Antibody variants against a bacterial Aha1-like domain

A lone cysteine, set in a loop between a proline and a glutamate, marked the binding site on this target, a bacterial Activator of Hsp90 ATPase homologue 1/2-like C-terminal domain-containing protein. The site also included a glycine-rich helix and an acidic loop. All structures and outcomes here were computed by a model, and none was measured at the bench.

Target sequence: MNDLSVVVSRTFSAPRTKVFEAWLDPQVLALFMQPCEGGPPATVTNNPVEGGDFEIIMRADDREIPHRGVYREINRHSRLAFTWESPFSLPDSVVTLDFKDVEGGTELTLTHVKFPSEESRDGHEGGWKGILAALMPVLAESKAA

Starting antibody Fv, numbered sequentially along each chain: VH: QVQLVQSGAEVKKPGASVKVSCKASGYTFTDFAMHWVRQAPGQGLEWIGKISPYSGFTHFNQKFEDRATLTVDRSTSTVYMELSSLRSEDTAVYYCAKQNWFYIAYWGQGTTVTVSS VL: DIQMTQSPSSLSASVGDRVTITCRTSGNINFPVAWYQQKPGKAPKLLIYNDDRLADAVPSRFSGSGSGTDYTLTISSLQPEDFATYYCQHNFRVPSTFGGGTKVEIK

The predicted pose of the binder on its target:
């Protein structure tokens, strides 16, 4: 069913500008785009403009997992949308990030739509929760500097 | 249907080795890691390690790193756990368990290993 | 290593009671946690994955929640067949670890 989706949210103790820009900076992306802790950083290349493409090679144990996409919307500091293609997702699946000011920081809501099965949807939900968790220390480290 | 069928119970003397098999079926064997977990009588679950059936790459709990060996036979979809230099405290039920994404989804029936003099 | 501290270690409750079991991680992993049920002499069985999703054929009286360092398993109306030991688990980093278990006894 193509109506399966993931919605995950997290609040970060950082301003919207910092949380947003982490998703476009290849050096920062490499630090938090990981399915689990324990591997080397991801390899990221991107052209961060609407219509630009990206590739993120995540490393999990002994495997490299390529992820590719095209930026659909870059509404600076409020909304980012891009396609998400991997061995585990439909080629035209779409991730949307919404950034909202809240007391004490930024609420990020990630929505990912179009999955071939409940198993794929549930796996991506776990993966996105892990990625958002990995972003927390990356933002704290930059804030401290 | 995912099934994990383990080899039968073993009785061993201290200092011996044991090799437990786990035959997998009902899924693409190389897609997900296989974990090994043990449970001593009356105790909780203790993680031993995991192996990628894709490459044979392994991770271990440091406690077992010197004594445990995990291997795969892709042609039979079977994972093996060997524990050497057995002690009485190694008496436990040993489980293989299939990872699905980020959690252990399916467990074998368990293999009782008894170490006694 | 990330330690998972599970509480209580045991409890007794009556059929129909609401039961809550907690699992606290030694560091803020904020990563999906799983819960398992184990009956005596049986292999563990997955109950909850991704913090709050029910595994197949698990009754809706089971639920999970939590984030950061604090995770919970709730049984909304305890049934006689729920007598078992419950474990939480993370698989965020090596080594994967389990909570110490919570033994639920029916009064």
């Amino acid at each position: 069913m193509n109506d399966l989706s993931v919605v995950v949210s997290r609040t970060f103790s950082a301003p919207r500008t910092k949380v947003f820009e982490a998703w476009l900076d290849p050096q920062v992306l490499a630090l938090f785009m990981q399915p689990c802790e324990g591997g080397p950083p991801a390899t990221v290349t991107n052209n961060p403009v609407e219509g630009g493409d990206f590739e993120i090679i995540m490393r999990a144990d002994d495997r490299e997992i390529p992820h590719r996409g095209v930026y659909r919307e870059i509404n600076r500091h409020s909304r980012l949308a891009f396609t998400w293609e991997s061995p585990f997702s439909l080629p035209d699946s779409v991730v949307t990030l919404d950034f909202k000011d809240v007391e004490g920081g930024t609420e990020l809501t990630l929505t990912h739509v179009k999955f071939p099965s409940e198993e794929s949807r549930d796996g991506h939900e776990g993966g996105w929760k892990g990625i958002l968790a990995a972003l927390m220390p990356v933002l704290a480290e930059s804030k401290a500097a | 249907q995912v099934q994990l069928v383990q080899s039968g119970a073993e009785v061993k003397k201290p200092g011996a080795s044991v090799k437990v098999s786990c035959k997998a079926s009902g899924y693409t064997f190389t897609d997900f890691a296989m974990h090994w977990v043990r449970q001593a009588p009356g105790q909780g679950l203790e993680w031993i390690g995991k192996i990628s059936p894709y490459s044979g790459f392994t991770h271990f709990n440091q406690k077992f790193e010197d004594r445990a060996t995990l291997t795969v036979d892709r042609s039979t979809s079977t994972v093996y756990m060997e524990l050497s230099s057995l002690r009485s405290e190694d008496t436990a039920v040993y489980y293989c368990a299939k990872q699905n994404w980020f959690y252990i989804a399916y467990w074998g029936q368990g293999t009782t290993v008894t170490v006694s003099s | 290593d990330i330690q998972m501290t599970q509480s209580p270690s045991s409890l007794s409750a009556s059929v129909g009671d609401r039961v809550t079991i907690t699992c606290r991680t030694s560091g803020n992993i904020n990563f999906p946690v799983a819960w398992y049920q184990q009956k005596p002499g049986k292999a563990p069985k997955l109950l909850i994955y991704n913090d709050d999703r029910l595994a197949d054929a698990v009754p809706s009286r089971f639920s999970g929640s939590g984030s950061g360092t604090d995770y919970t398993l709730t049984i909304s109306s305890l049934q006689p067949e729920d007598f078992a030991t419950y474990y939480c688990q993370h698989n965020f980093r090596v080594p994967s670890t389990f909570g110490g278990g919570t033994k639920v006894e029916i009064k």

Each variant was made from, and compared with, the best design so far, called the incumbent.

The first mutation was heavy-chain Asp31Tyr, in CDR-H1, where the aspartate only grazed target Arg63. Judged against the incumbent, it conferred greatly diminished predicted binding and was dropped. The model could not place the variant reliably. A bulky, neutral ring may have suited the arginine's surroundings less than a small acid did.

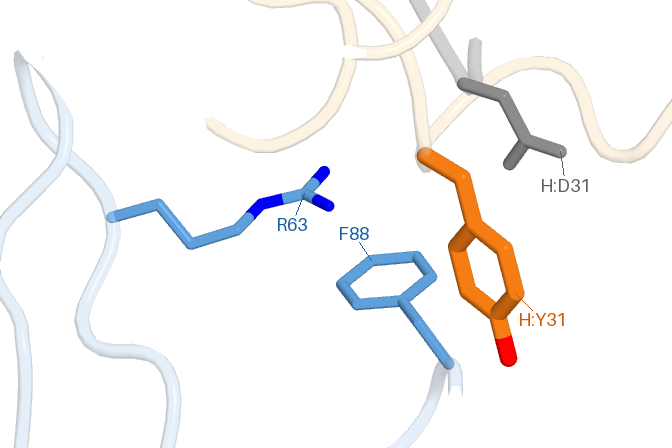
Heavy-chain Asp31Tyr with target Arg63 and Phe88, showing the old side chain in gray, the new one in orange and target residues in blue. In every panel, a dashed line is a polar contact in that particular model; the text goes by what most predictions agree on, which may be fewer bonds.

Heavy-chain Asn100Met altered a CDR-H3 residue that made only glancing contact with target Glu119. In this variant the modelled interaction was weakened, and asparagine stayed. No dependable pose emerged, and so faint an original contact did not explain the loss.

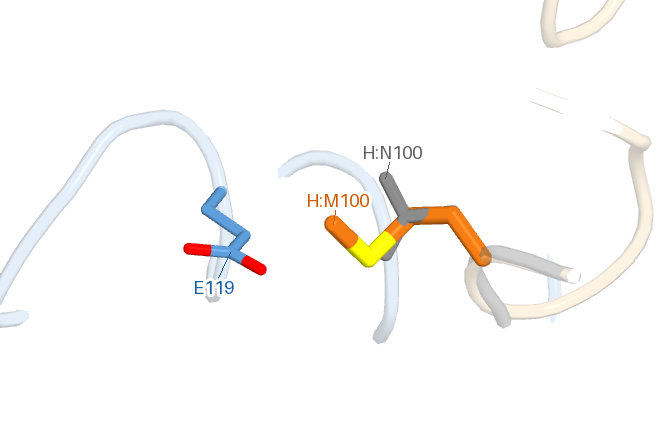
Heavy-chain Asn100Met with target Glu119.

Light-chain Pro32Leu/Arg93Leu changed two loops. Pro32, in CDR-L1, rested on target Gly126 and Lys129, while Arg93, in CDR-L3, lay against target Glu37 and formed a salt bridge with it. Introducing the pair gave looser predicted binding, and neither was kept. The pose was uncertain. Losing the proline's rigidity or the arginine's charge could each have been responsible.

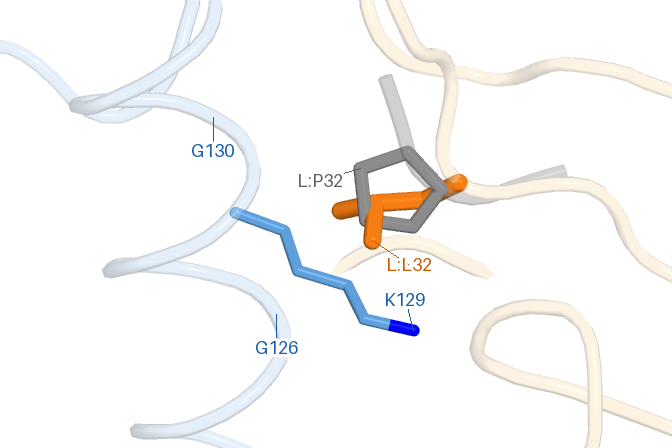
Light-chain Pro32Leu with target Gly126, Lys129 and Gly130.

Heavy-chain Phe57Lys came with light-chain Tyr49His. Phe57, in CDR-H2, leaned on target Asp62, and the framework residue Tyr49 contacted and hydrogen-bonded to target Asp122. With both mutations in place, the model suggested better binding, and this became the incumbent. Lys57 formed a salt bridge with Asp62, while His49 touched Asp122 without the hydrogen bond. In the heavy chain, Asp31 gained a salt bridge to target Arg63, Lys50 lost one to target Asp61, and Ser52 moved its hydrogen bond from Asp62 to Asp61. A positive charge plausibly suited the acidic loop, although neither mutation was tested alone.

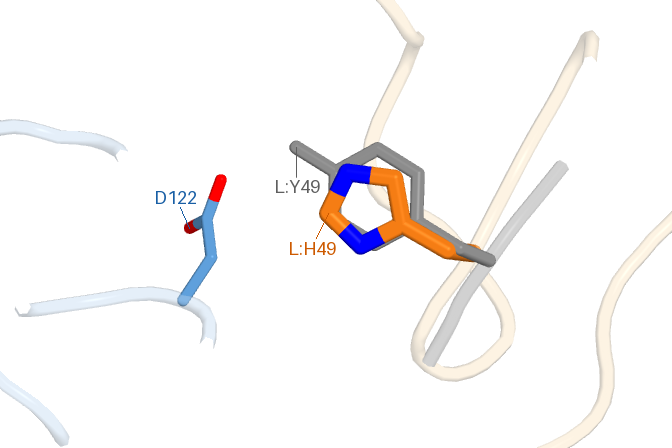
Light-chain Tyr49His with target Asp122.

Heavy-chain Lys57Arg replaced the lysine paired with target Asp62. This variant was predicted to bind less avidly than the incumbent, so lysine remained. Arginine kept the salt bridge and also packed against Asp62, leaving the decline unexplained by the contacts. Charge alone was apparently not enough.

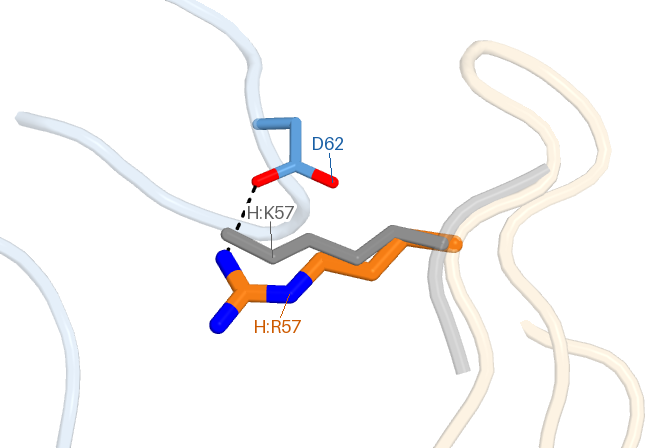
Heavy-chain Lys57Arg with target Asp62.

Light-chain Phe92Trp enlarged a CDR-L3 residue whose backbone hydrogen-bonded to that of target Glu37. The computed verdict was an equivalent binder, and the incumbent stood. Tryptophan lay against Glu37 in place of that bond. Heavy-chain Asn100 and light-chain Asn30 gained packing on target Glu119 and Ala133 respectively, while light-chain Asp56 approached the like-charged target Glu118. These gains and costs may have cancelled.

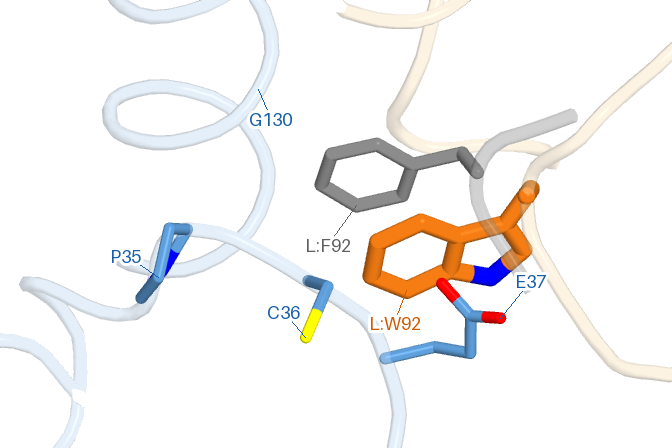
Light-chain Phe92Trp with target Pro35, Cys36, Glu37 and Gly130.

Heavy-chain Phe102Leu changed the CDR-H3 ring that covered target Pro35, Cys36, Gly126 and Gly127. Relative to the incumbent, predicted binding fell sharply, and the mutation was discarded. The model found no trustworthy pose. Glycines leave a helix backbone exposed, and a flat ring probably covered that surface better than a smaller, branched leucine could.

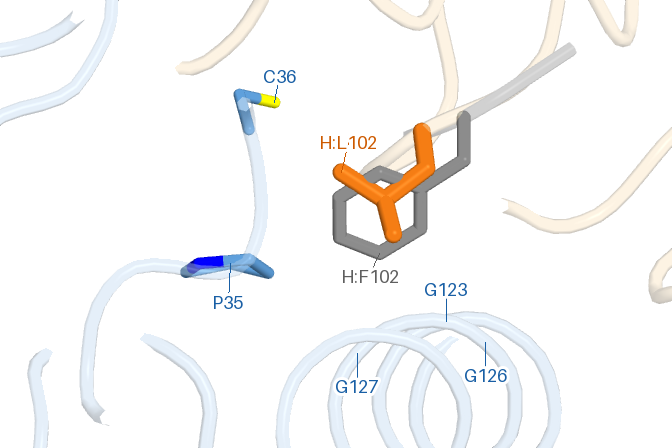
Heavy-chain Phe102Leu with target Pro35, Cys36, Gly123, Gly126 and Gly127.

The next variant was light-chain Arg53Ile/Phe92Pro. Arg53, in CDR-L2, formed salt bridges with target Asp122 and Glu125, despite lying against the like-charged target Arg121. Phe92 supplied the backbone bond to target Glu37. The modelled interaction was greatly weakened, and both mutations were rejected. No reliable pose was obtained. Isoleucine cannot pair with acids, and proline lacks a backbone amide hydrogen and constrains a loop, so either could have done the damage.

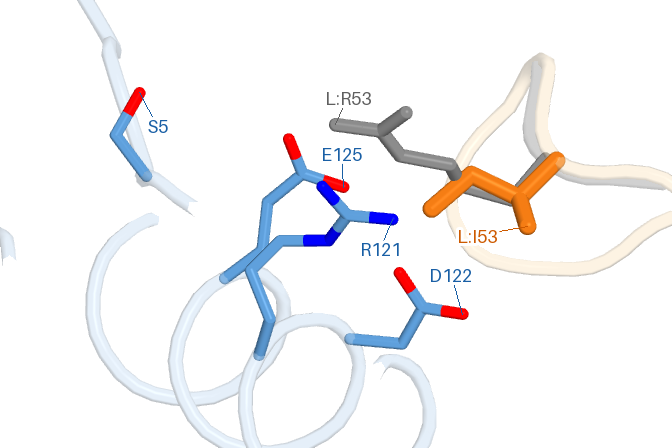
Light-chain Arg53Ile, laid onto the earlier design's pose, with target Ser5, Arg121, Asp122 and Glu125.

Light-chain Asp51Tyr/Phe92Arg changed the same CDR-L3 residue beside target Glu37, along with a CDR-L2 aspartate that formed a salt bridge with target Lys129. Making these changes led to much looser predicted binding, and the incumbent stayed. The complex could not be modelled with confidence. Loss of the ion pair or of the aromatic ring at position 92 might have accounted for this.

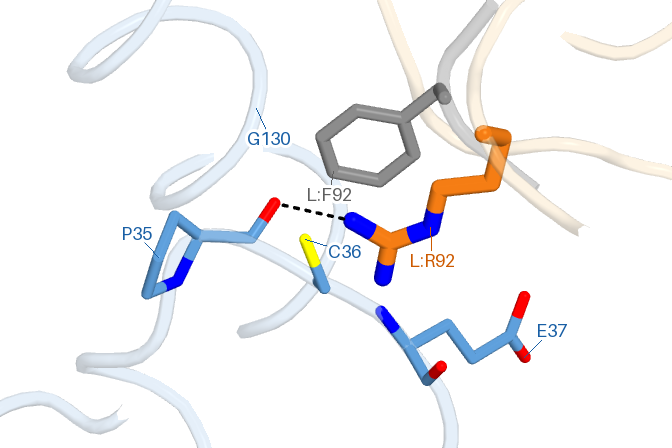
Light-chain Phe92Arg with target Pro35, Cys36, Glu37 and Gly130.

Light-chain Asn30Asp/His49Tyr combined a CDR-L1 mutation with a return to the original framework residue. Asn30 sat against target Arg10, and His49 against target Asp122. So modified, the antibody was expected to bind far better, and it became the incumbent. Asp30 formed a salt bridge with Arg10 and touched target Met136, while Tyr49 regained its hydrogen bond to Asp122. Light-chain Arg93 also bonded to the backbone of target Pro35, and light-chain Phe92 replaced Pro32 against target Gly126, though heavy-chain Ser52 lost its bond to target Asp61. The new charge pair and the restored hydroxyl could both have helped.

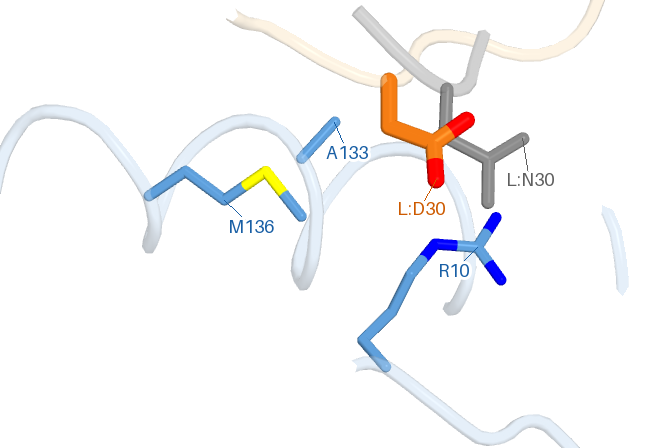
Light-chain Asn30Asp with target Arg10, Ala133 and Met136.

Light-chain Tyr49Phe/Asn50Asp altered neighbouring residues facing the helix. Tyr49 hydrogen-bonded to target Asp122, and Asn50, in CDR-L2, bonded to the Asp122 backbone and to target Glu125 and Lys129. The variant was predicted to bind far less avidly and was set aside. Its pose was unreliable. The pair removed hydrogen-bond donors and put a negative charge beside acidic residues, a likely mismatch, but the separate effects were unknown.

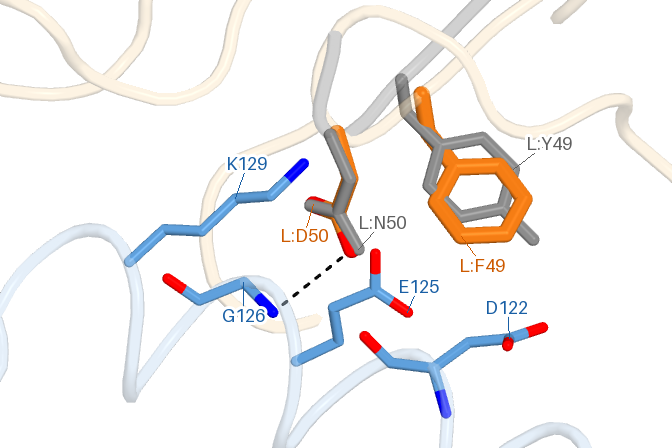
Light-chain Tyr49Phe/Asn50Asp with target Asp122, Glu125, Gly126 and Lys129.

Heavy-chain Ser55Gln lengthened a CDR-H2 residue that touched and hydrogen-bonded to target Asp62. The model's verdict was an improved binder, and the mutation was carried forward. Gln55 still lay against Asp62, now with a backbone hydrogen bond. In the same loop, Lys50 recovered its salt bridge to target Asp61, Ser52 bonded to Asp62 again, and Tyr54 packed against Asp62. The benefit probably came from a better seating of the whole loop.

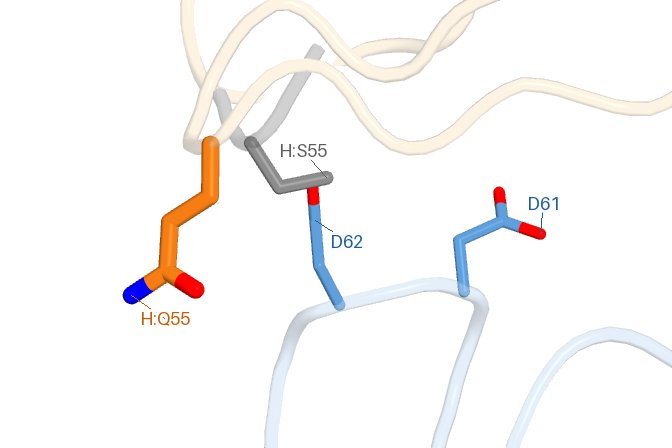
Heavy-chain Ser55Gln with target Asp61 and Asp62.

Light-chain Arg93Asn shortened the side chain that lay along target Glu37 and bonded to the backbone of target Pro35. Compared with the incumbent, it diminished predicted binding, so arginine was retained. Asparagine scarcely reached Glu37. Light-chain Phe92 lost packing on target Pro35 and Gly126, and heavy-chain His59 lost a bond to the backbone of target Gly38. New light-chain contacts, from Ile29 to target Arg10 and from Pro32 to Gly126, apparently did not compensate. Arginine's reach and charge seemed to matter, consistent with the earlier variant containing Arg93Leu.

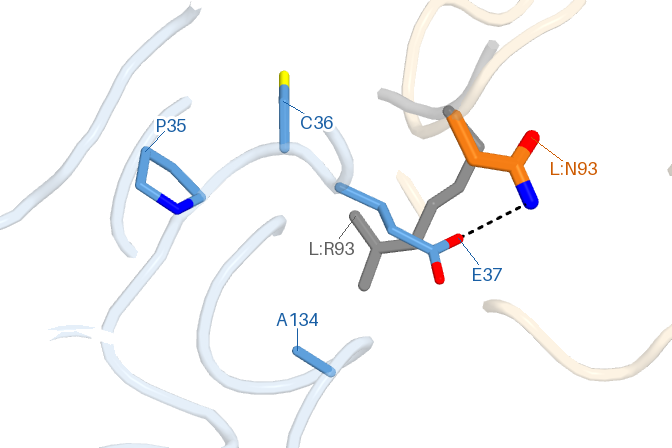
Light-chain Arg93Asn with target Pro35, Cys36, Glu37 and Ala134.

Heavy-chain Asp31Glu/Ser52Gly changed the salt-bridge partner of target Arg63 and a hydrogen-bond partner of target Asp62. In this variant the modelled interaction was preserved, and the incumbent was kept. Glu31 only brushed target Arg63 and Phe88, and Gly52 hardly met Asp62. Heavy-chain Tyr54 traded packing for a backbone bond to Asp62, and heavy-chain Thr30 lost its bond to Arg63. The original polar contacts therefore looked dispensable, which suggested that bulk had contributed to the earlier Asp31Tyr result.

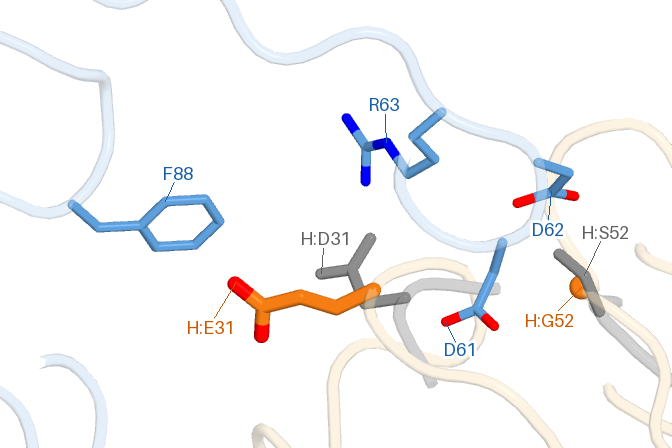
Heavy-chain Asp31Glu/Ser52Gly with target Asp61, Asp62, Arg63 and Phe88.

Heavy-chain Phe102Tyr added a hydroxyl to the ring over target Pro35, Cys36, Gly126 and Gly127. With it introduced, predicted binding held steady, and phenylalanine stayed. Tyrosine covered the same residues without a new hydrogen bond. Set beside the leucine result, this pointed to the aromatic ring as the important feature.

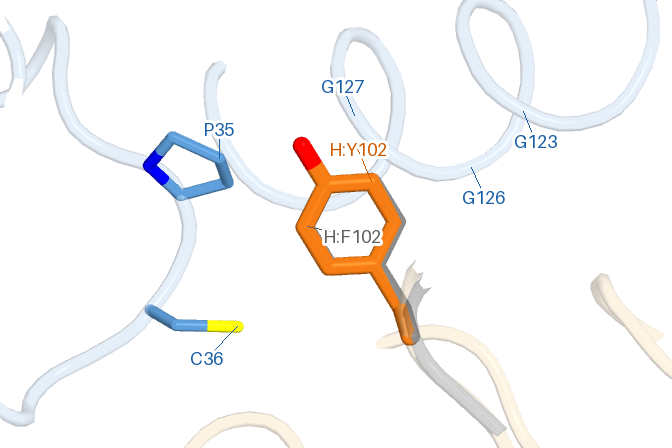
Heavy-chain Phe102Tyr with target Pro35, Cys36, Gly123, Gly126 and Gly127.

The best design overall carried heavy-chain Ser55Gln/Phe57Lys and light-chain Asn30Asp. It had a confidently modelled interface and was predicted to bind far better than the starting antibody.

Final sequence: VH: QVQLVQSGAEVKKPGASVKVSCKASGYTFTDFAMHWVRQAPGQGLEWIGKISPYQGKTHFNQKFEDRATLTVDRSTSTVYMELSSLRSEDTAVYYCAKQNWFYIAYWGQGTTVTVSS VL: DIQMTQSPSSLSASVGDRVTITCRTSGNIDFPVAWYQQKPGKAPKLLIYNDDRLADAVPSRFSGSGSGTDYTLTISSLQPEDFATYYCQHNFRVPSTFGGGTKVEIK

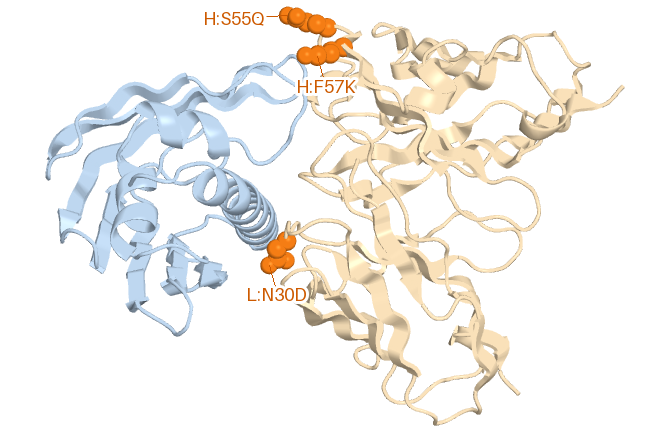
The final complex, with the target in pale blue, the antibody in pale orange and side chains that differ from the start as orange spheres.

The predictions favoured an aromatic core with well-matched polar residues around it. Heavy-chain position 102 needed phenylalanine or tyrosine over target Cys36 and the helix glycines. Light-chain position 92 accepted phenylalanine or tryptophan. Heavy-chain Trp101, against target Phe88 and Gly123, was never varied.

At the target's acidic Asp61 and Asp62, the model preferred heavy-chain Gln55 to serine and Lys57 to arginine, although Lys57 ended with packing and hydrogen bonds in place of its salt bridge. It also favoured the long, basic light-chain Arg93 beside target Glu37. On evidence from paired mutations only, it favoured light-chain Asp30 and Asp51 opposite target Arg10 and Lys129, and the donors Tyr49, Asn50 and Arg53 opposite target Asp122 and Glu125.

The predictions argued against leucine at heavy-chain 102, tyrosine at heavy-chain 31, methionine at heavy-chain 100 and asparagine at light-chain 93. Less certainly, they discouraged proline or arginine at light-chain 92, leucine at light-chain 32, and added negative charge facing the acidic part of the helix.